A binder for this site on a rhodanese domain-containing protein from Entamoeba had to cover hydrophobic side chains while accommodating the charged and polar groups around them, which are costly to strip of water unless they find new partners. All structures and binding effects described here came from computation, not measurement.

Target sequence: MSCMSIIPSRLDYINCKDVVELITSNSNKKRFIIIDVRGNDVGDLVIHTAINIPSPNFKETATSLASIYKDYDLIIIHCMMSQTRGPTCAMILNECFKKEKYKESHVQIRILRGGFERFYSEYGERRELFDVVH

The first baseline, a 68-residue minibinder: QSAKERYREALRLAKRKAREIARTSDPGVQRRIRQSLKREFQRQGFSAAQVIILMIHVQDAVYRLRRQ

A model of the two together, with the target as the first chain:
Amino acid sequence: MSCMSIIPSRLDYINCKDVVELITSNSNKKRFIIIDVRGNDVGDLVIHTAINIPSPNFKETATSLASIYKDYDLIIIHCMMSQTRGPTCAMILNECFKKEKYKESHVQIRILRGGFERFYSEYGERRELFDVVH
Amino acid sequence: QSAKERYREALRLAKRKAREIARTSDPGVQRRIRQSLKREFQRQGFSAAQVIILMIHVQDAVYRLRRQ
Repeated sequence: MSCMSIIPSRLDYINCKDVVELITSNSNKKRFIIIDVRGNDVGDLVIHTAINIPSPNFKETATSLASIYKDYDLIIIHCMMSQTRGPTCAMILNECFKKEKYKESHVQIRILRGGFERFYSEYGERRELFDVVH
Repeated sequence: QSAKERYREALRLAKRKAREIARTSDPGVQRRIRQSLKREFQRQGFSAAQVIILMIHVQDAVYRLRRQ
């Protein structure tokens, strides 16, 4: 498994509390999207406003995602624990943004530290922070 | 008809449906339009990844229309 000790220019981690600020206050008025890459382990809930793109489908979607979100400030990616699927998908998307056509894009990619599991553990009682999956 | 042409037609349909969604405030109507469109893309044989991206285009188009 590749080591995450080398951090590409657009990639970093983001903590749960900062995602909660984005969902609730968004005091810095960031344009952001949350992408949940869980597959069969997506349960009844996603983080509020998240879109679910199962990790097996992510690589095929990445070029299109880069084009759609190139003018966003922030793309947050996570899986259940953000240890494998989340970082892998974030790296795939980061590689798309290295292309010359995206040299003017300032979008940052963040991996939610601890994934859905930590977010739910810390904030699961705040139901407004979640959407029901149908 | 080529796969490229089918996909471009699907994008045009997505934009038309986004306009329909943006014109209504009824969440039930919006959900039914999205669900019907997703099923149509699946019926046309688009891959799971293509359907995901087409529906994201719908969401983005609705967002842009409502900012006007």

## I52W

Binder I52, on helix 3, lay against target I53 and N57. With I52W, predicted association was strongly disfavored relative to the baseline. The binder could not be placed reliably; the indole was probably too bulky for the space.

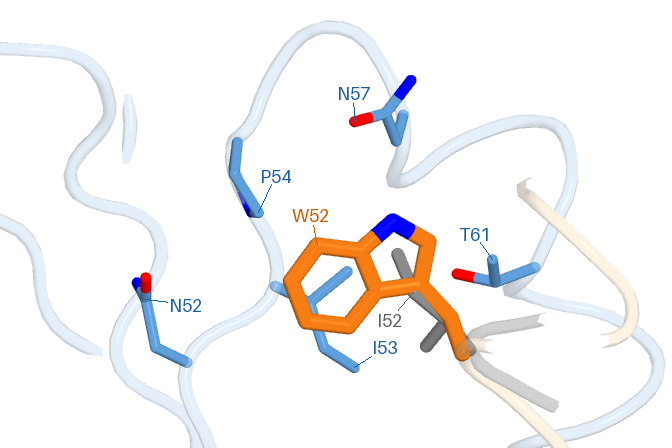
I52W near target I53, N57 and T61, with the old side chain gray, the new one orange and target residues blue. Throughout, dashed lines are the polar contacts of just the one model drawn; the text follows the consensus of the predictions, so the two can differ.

## I53Y

Binder I53 rested on T61, S64 and L65 of a target helix. After I53Y, the binder showed a large loss in predicted affinity. No dependable pose emerged, suggesting that an aromatic ring did not fit between the helices.

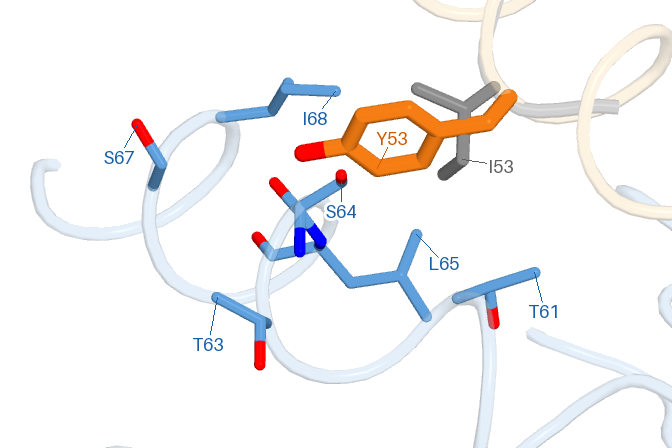
I53Y laid onto the baseline pose, near target T61, S64 and L65.

## I53T and Y63D

This variant replaced binder I53, which met target T61, S64 and L65, and binder Y63, which leaned on target R31. In the model, the pair appeared to leave the binder worse at binding. T53 only grazed target T61 and S64, D63 hardly reached target Y72, and binder D60 lost its salt bridge to target R31. Reduced packing was a likely cause, though neither edit was tested alone.

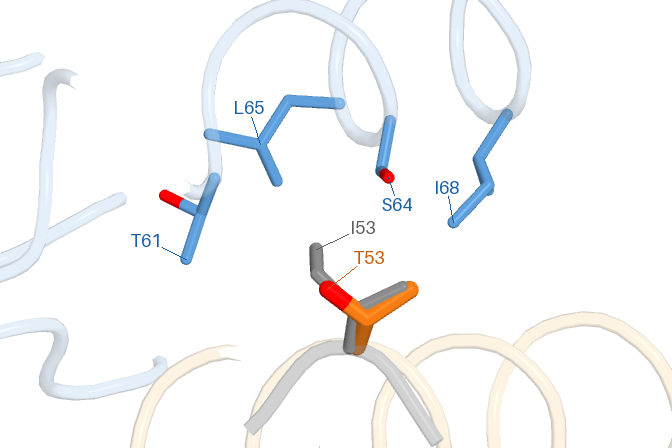
I53T near target T61, S64 and L65.

## I53V

I53V removed one carbon from the side chain facing target T61, S64 and L65. Given this edit, the binder was expected to bind about as well as the baseline. Valine still met target T61 and S64, so a smaller hydrophobic, beta-branched residue apparently sufficed.

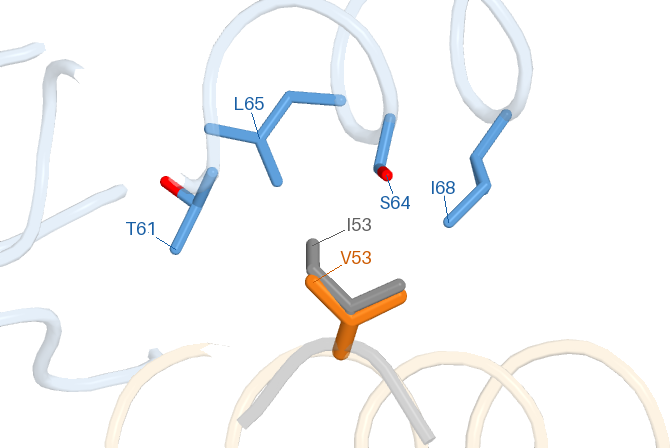
I53V near target T61, S64 and L65.

## A48G

Binder A48, on helix 3, only brushed target N57. For the binder carrying A48G, computed association was disfavored. Glycine made no lasting contact, although binder I56 and Q59 gained packing. The contacts did not explain the loss; glycine's flexibility may have destabilized the helix.

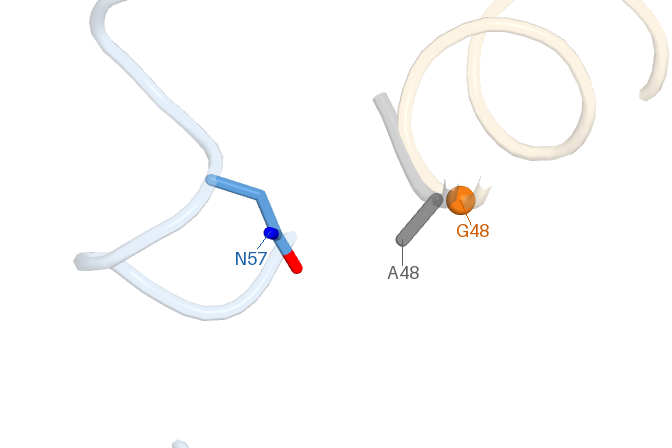
A48G near target N57.

## I52V and I53L

Binder I52 had touched target I53 and N57, and its neighbor had touched target T61, S64 and L65. After I52V and I53L, predicted affinity fell sharply, and the pose was uncertain. Both side chains stayed hydrophobic, which pointed to shape as the problem without singling out either edit.

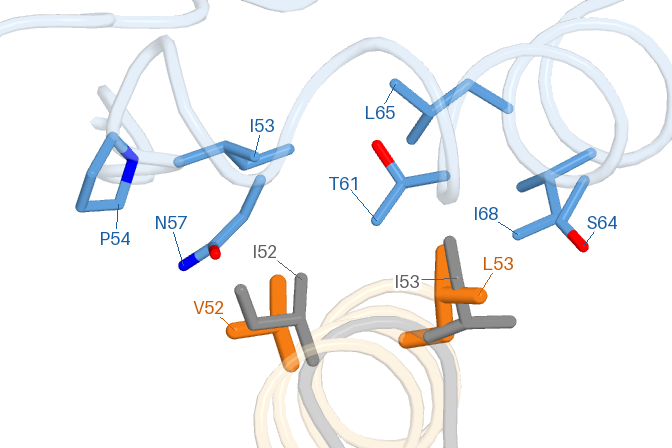
I52V and I53L near target I53, N57, T61 and L65.

## Q59L

Binder Q59, on helix 3, made glancing contact with target I51. In the model, Q59L left binding no better or worse. Leucine's contact was just as marginal, so it probably buried little extra surface.

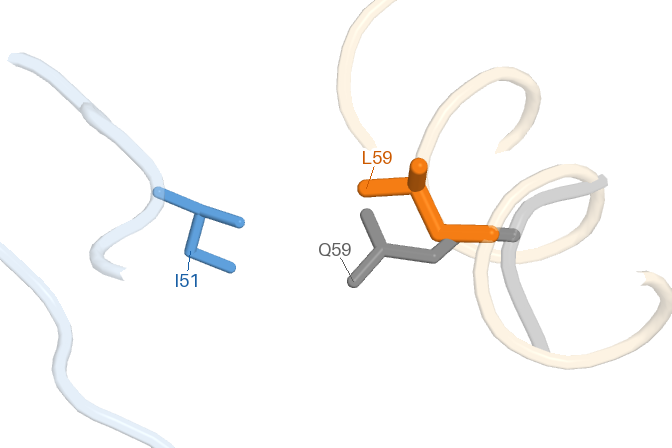
Q59L near target I51.

## H57E

Binder H57, on helix 3, sat against target I68. Given H57E, the binder was predicted to bind much as before. Glutamate kept that contact, perhaps through its methylene groups, making the ring dispensable. Elsewhere, binder I56 picked up target I53, while binder Y63 left target R31.

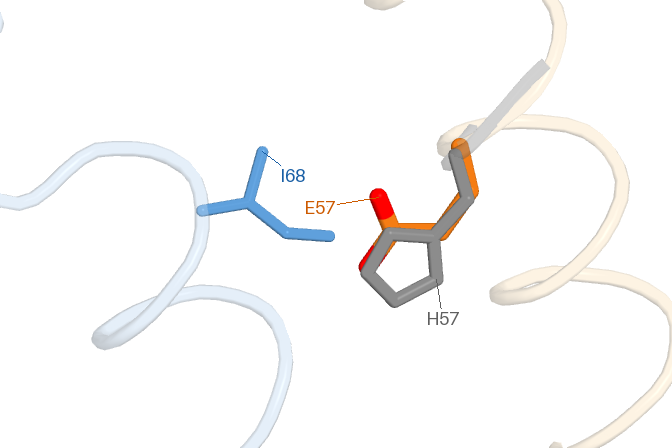
H57E near target I68.

## I52L

I52L moved the branch point of the side chain facing target I53 and N57 without changing its size. Modelled association was disfavored relative to the baseline, and no trustworthy pose was found. Together with the earlier edits here, this suggested a preference for isoleucine's particular shape.

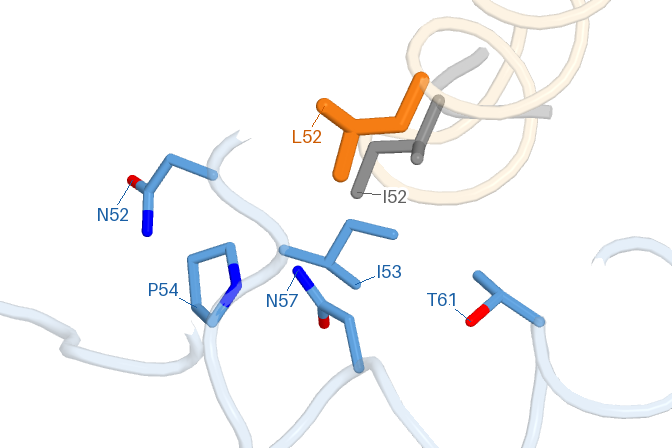
I52L near target I53, N57 and T61.

## P27R

Binder P27, on helix 2, had no persistent contact with the target. After P27R, the binder showed a large gain in predicted affinity and became the baseline.

R27 formed a salt bridge with target D131, lay against and hydrogen-bonded to target H48, and bonded to the backbone of target E128 and F130. Arginine's reach and multiple hydrogen-bond donors probably anchored helix 2 at this polar patch. Binder Q35 also gained a hydrogen bond to the backbone of target H134, while binder I56 and Q59 settled against target L65 and I51, respectively.

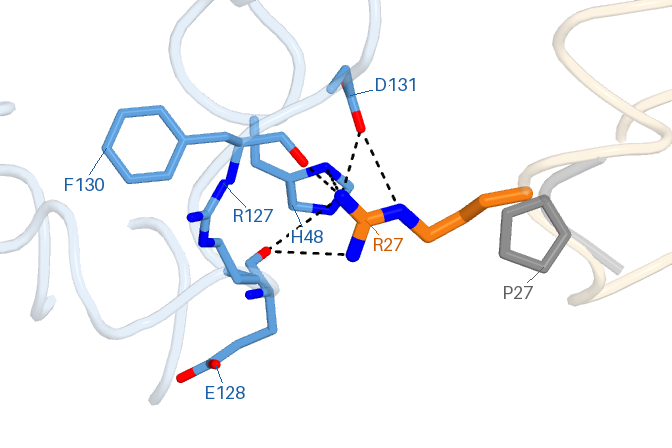
P27R near target H48, E128, F130 and D131, with the old binder laid onto the new pose.

## Q35R and Y63L

Binder Q35, on helix 2, touched target H134 and bonded to its backbone; binder Y63, on helix 3, met target R31 and Y72. In the model, Q35R with Y63L improved binding, and both were carried forward.

R35 only skimmed target H134, and L63 kept the contact with target Y72. Binder I56 and D60 gained backbone hydrogen bonds with target Y69, against which D60 now also packed. The smaller leucine may have let helix 3 seat better, but this variant could not apportion the credit.

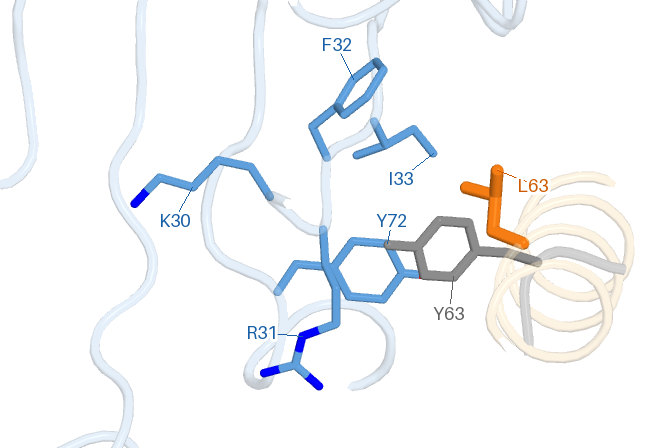
Y63L near target R31 and Y72.

## D60L and R64Y

Binder D60 touched target I68 and Y69 and hydrogen-bonded with Y69 and Y72, while binder R64 sat near the like-charged target R31. Given D60L and R64Y, the binder was expected to bind worse.

L60 scarcely met target I68 and Y72, and Y64 found no stable partner. The pose shifted, adding packing at binder I53 and I56 but costing R27 its hold on target H48 and the E128 backbone. Lost polar contacts plausibly outweighed any relief of repulsion.

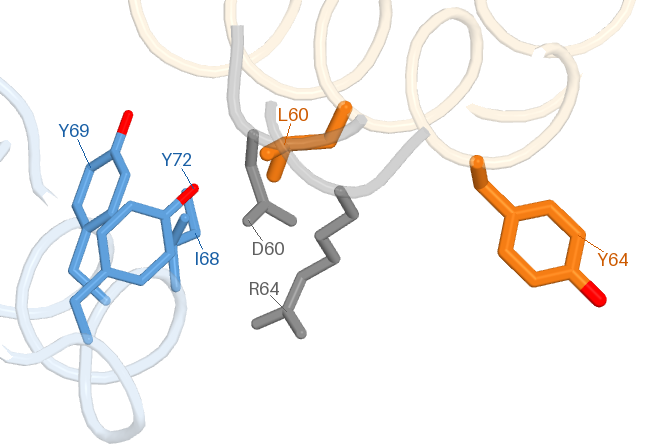
D60L and R64Y near target I68, Y69 and Y72.

## S36R

Binder S36, on helix 2, had no regular partner on the target. With S36R, predicted association was on par with the baseline. Arginine found none either, presumably because the position lay outside the interface.

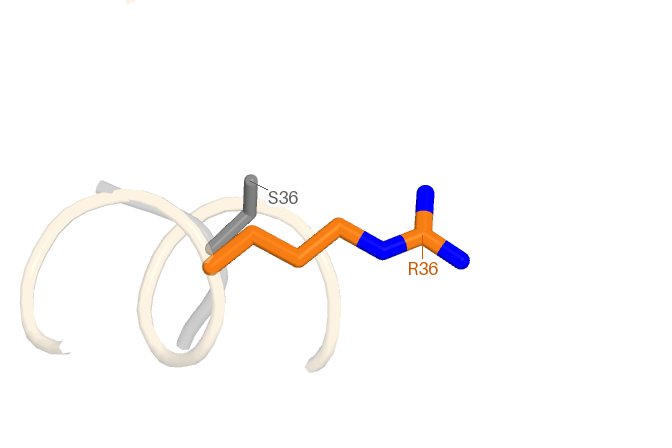
S36R, with no target residue close enough to draw.

## L63Y

L63Y restored tyrosine where leucine touched target Y72, leaving binder R35 in place. After this edit, computed affinity dropped. Tyrosine leaned on target R31 and hydrogen-bonded to the backbone of target K30 and F32, but binder I56 and D60 lost their backbone bonds with target Y69. The new bonds seemed to come at the expense of helix seating, supporting a role for leucine in the earlier gain.

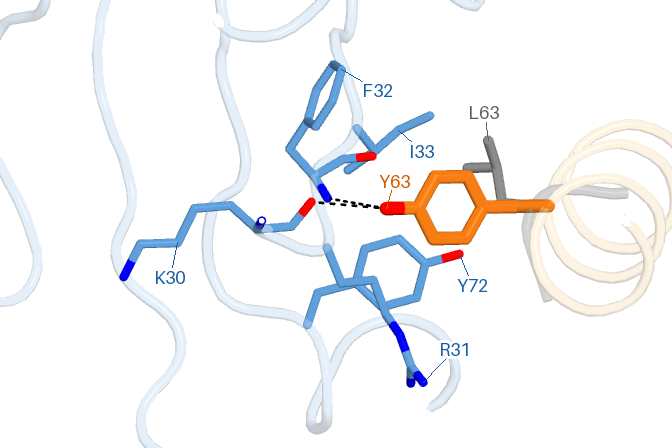
L63Y near target K30, R31, F32 and Y72.

## Q59G and R67V

Binder Q59 bonded to the backbone of target T49 and touched target I51; binder R67, in the terminal loop, lay against target R31 despite their like charges. In the model, Q59G with R67V weakened binding.

G59 lost both contacts, V67 only grazed target R31, and the backbone bonds with target Y69 disappeared. New packing by binder I56 and L63 apparently did not compensate. Glycine may also have loosened the helix, though neither edit was isolated.

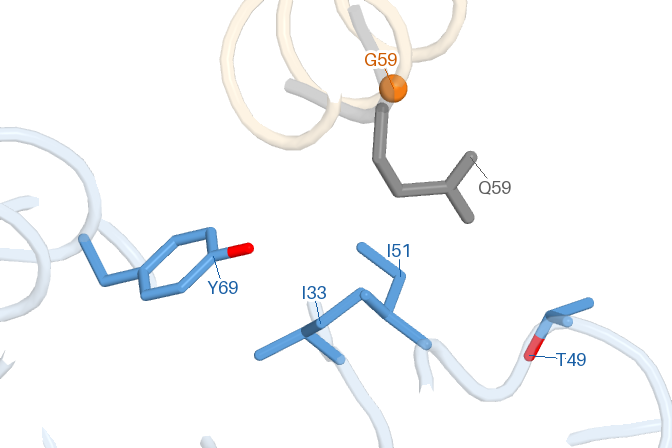
Q59G near target T49, I51 and Y69.

## A49T

Binder A49, on helix 3, rested against target E60. Given A49T, the binder was predicted to bind about the same. Threonine kept the contact and added a hydrogen bond to E60, which perhaps merely replaced one to water.

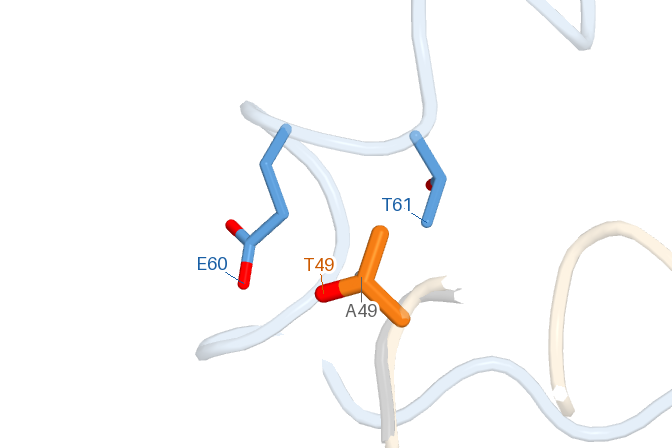
A49T near target E60 and T61.

## R27K and R35K

Binder R27 engaged target H48, E128, F130 and D131, while binder R35 brushed target H134. With lysine at both positions, predicted association was strongly disfavored.

K27 kept only the salt bridge to target D131, K35 settled against target H134, and binder D60 lost its backbone bond with target Y69. Charge was unchanged, so the likeliest cause was that lysine could not reproduce the hydrogen bonds of R27's flat guanidinium group, although R35K may have contributed.

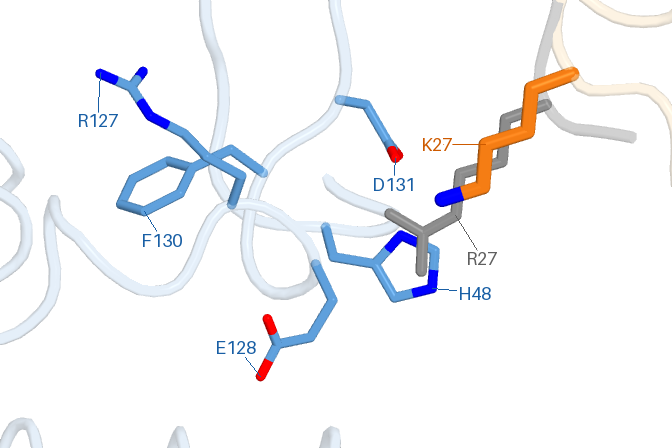
R27K near target H48, E128, F130 and D131.

## I56V

Binder I56, midway along helix 3, sat among target I53, L65, I68 and Y69, with a backbone hydrogen bond to Y69. After I56V, the binder gained predicted affinity, and the edit was kept.

V56 met target I51, L65, I68 and Y69. Binder I53 gained packing with target L65, and D60 with target Y72, although Q59 left target I51 and D60 lost its contacts with target Y69. The smaller side chain may have eased crowding; the mixed contact changes did not settle the reason.

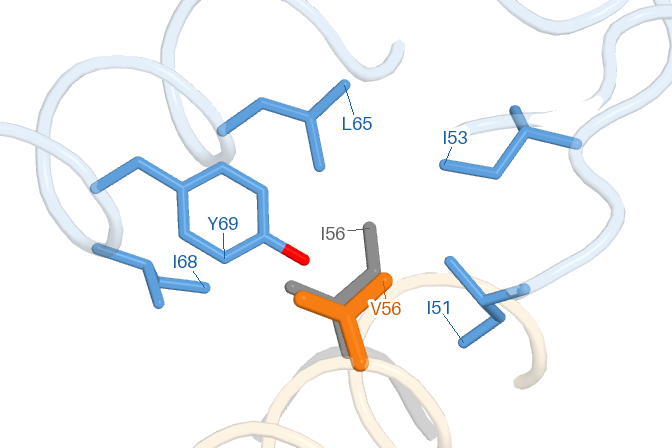
I56V near target I51, I53, L65, I68 and Y69.

## The best design and what the target favored

The best design carried P27R, Q35R, I56V and Y63L, had a confidently modelled interface, and was predicted to bind far better than the start.

Its sequence: QSAKERYREALRLAKRKAREIARTSDRGVQRRIRRSLKREFQRQGFSAAQVIILMVHVQDAVLRLRRQ

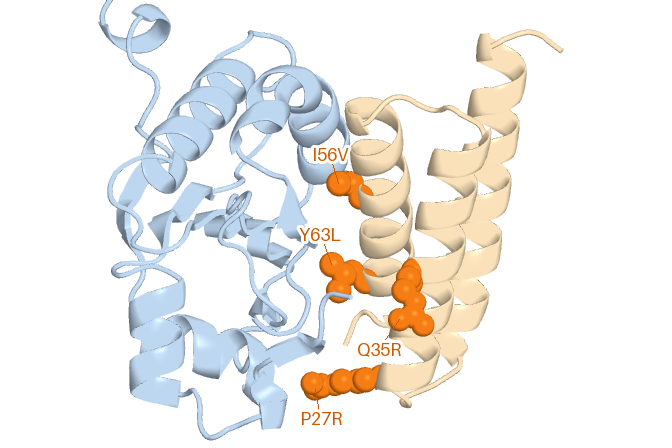
The final complex, with the target pale blue, the binder pale orange and side chains that differ from the start as orange spheres.

The predictions favored compact, beta-branched hydrophobic residues along binder helix 3: isoleucine at 52, isoleucine or valine at 53, and valine at 56. On helix 2, they favored arginine at 27, joining target D131, H48 and nearby backbone, while the unvaried binder R31 met target V132 and H134. Farther along helix 3, they preferred leucine to tyrosine at 63 and, on the evidence of paired edits, retaining the hydrogen-bonding Q59 and D60, although Q59L had been neutral earlier. Binder positions 36, 49 and 57 tolerated the edits tried. The predictions argued against aromatics at 52 or 53, leucine at 52, glycine within helix 3, and treating lysine as equivalent to arginine at 27.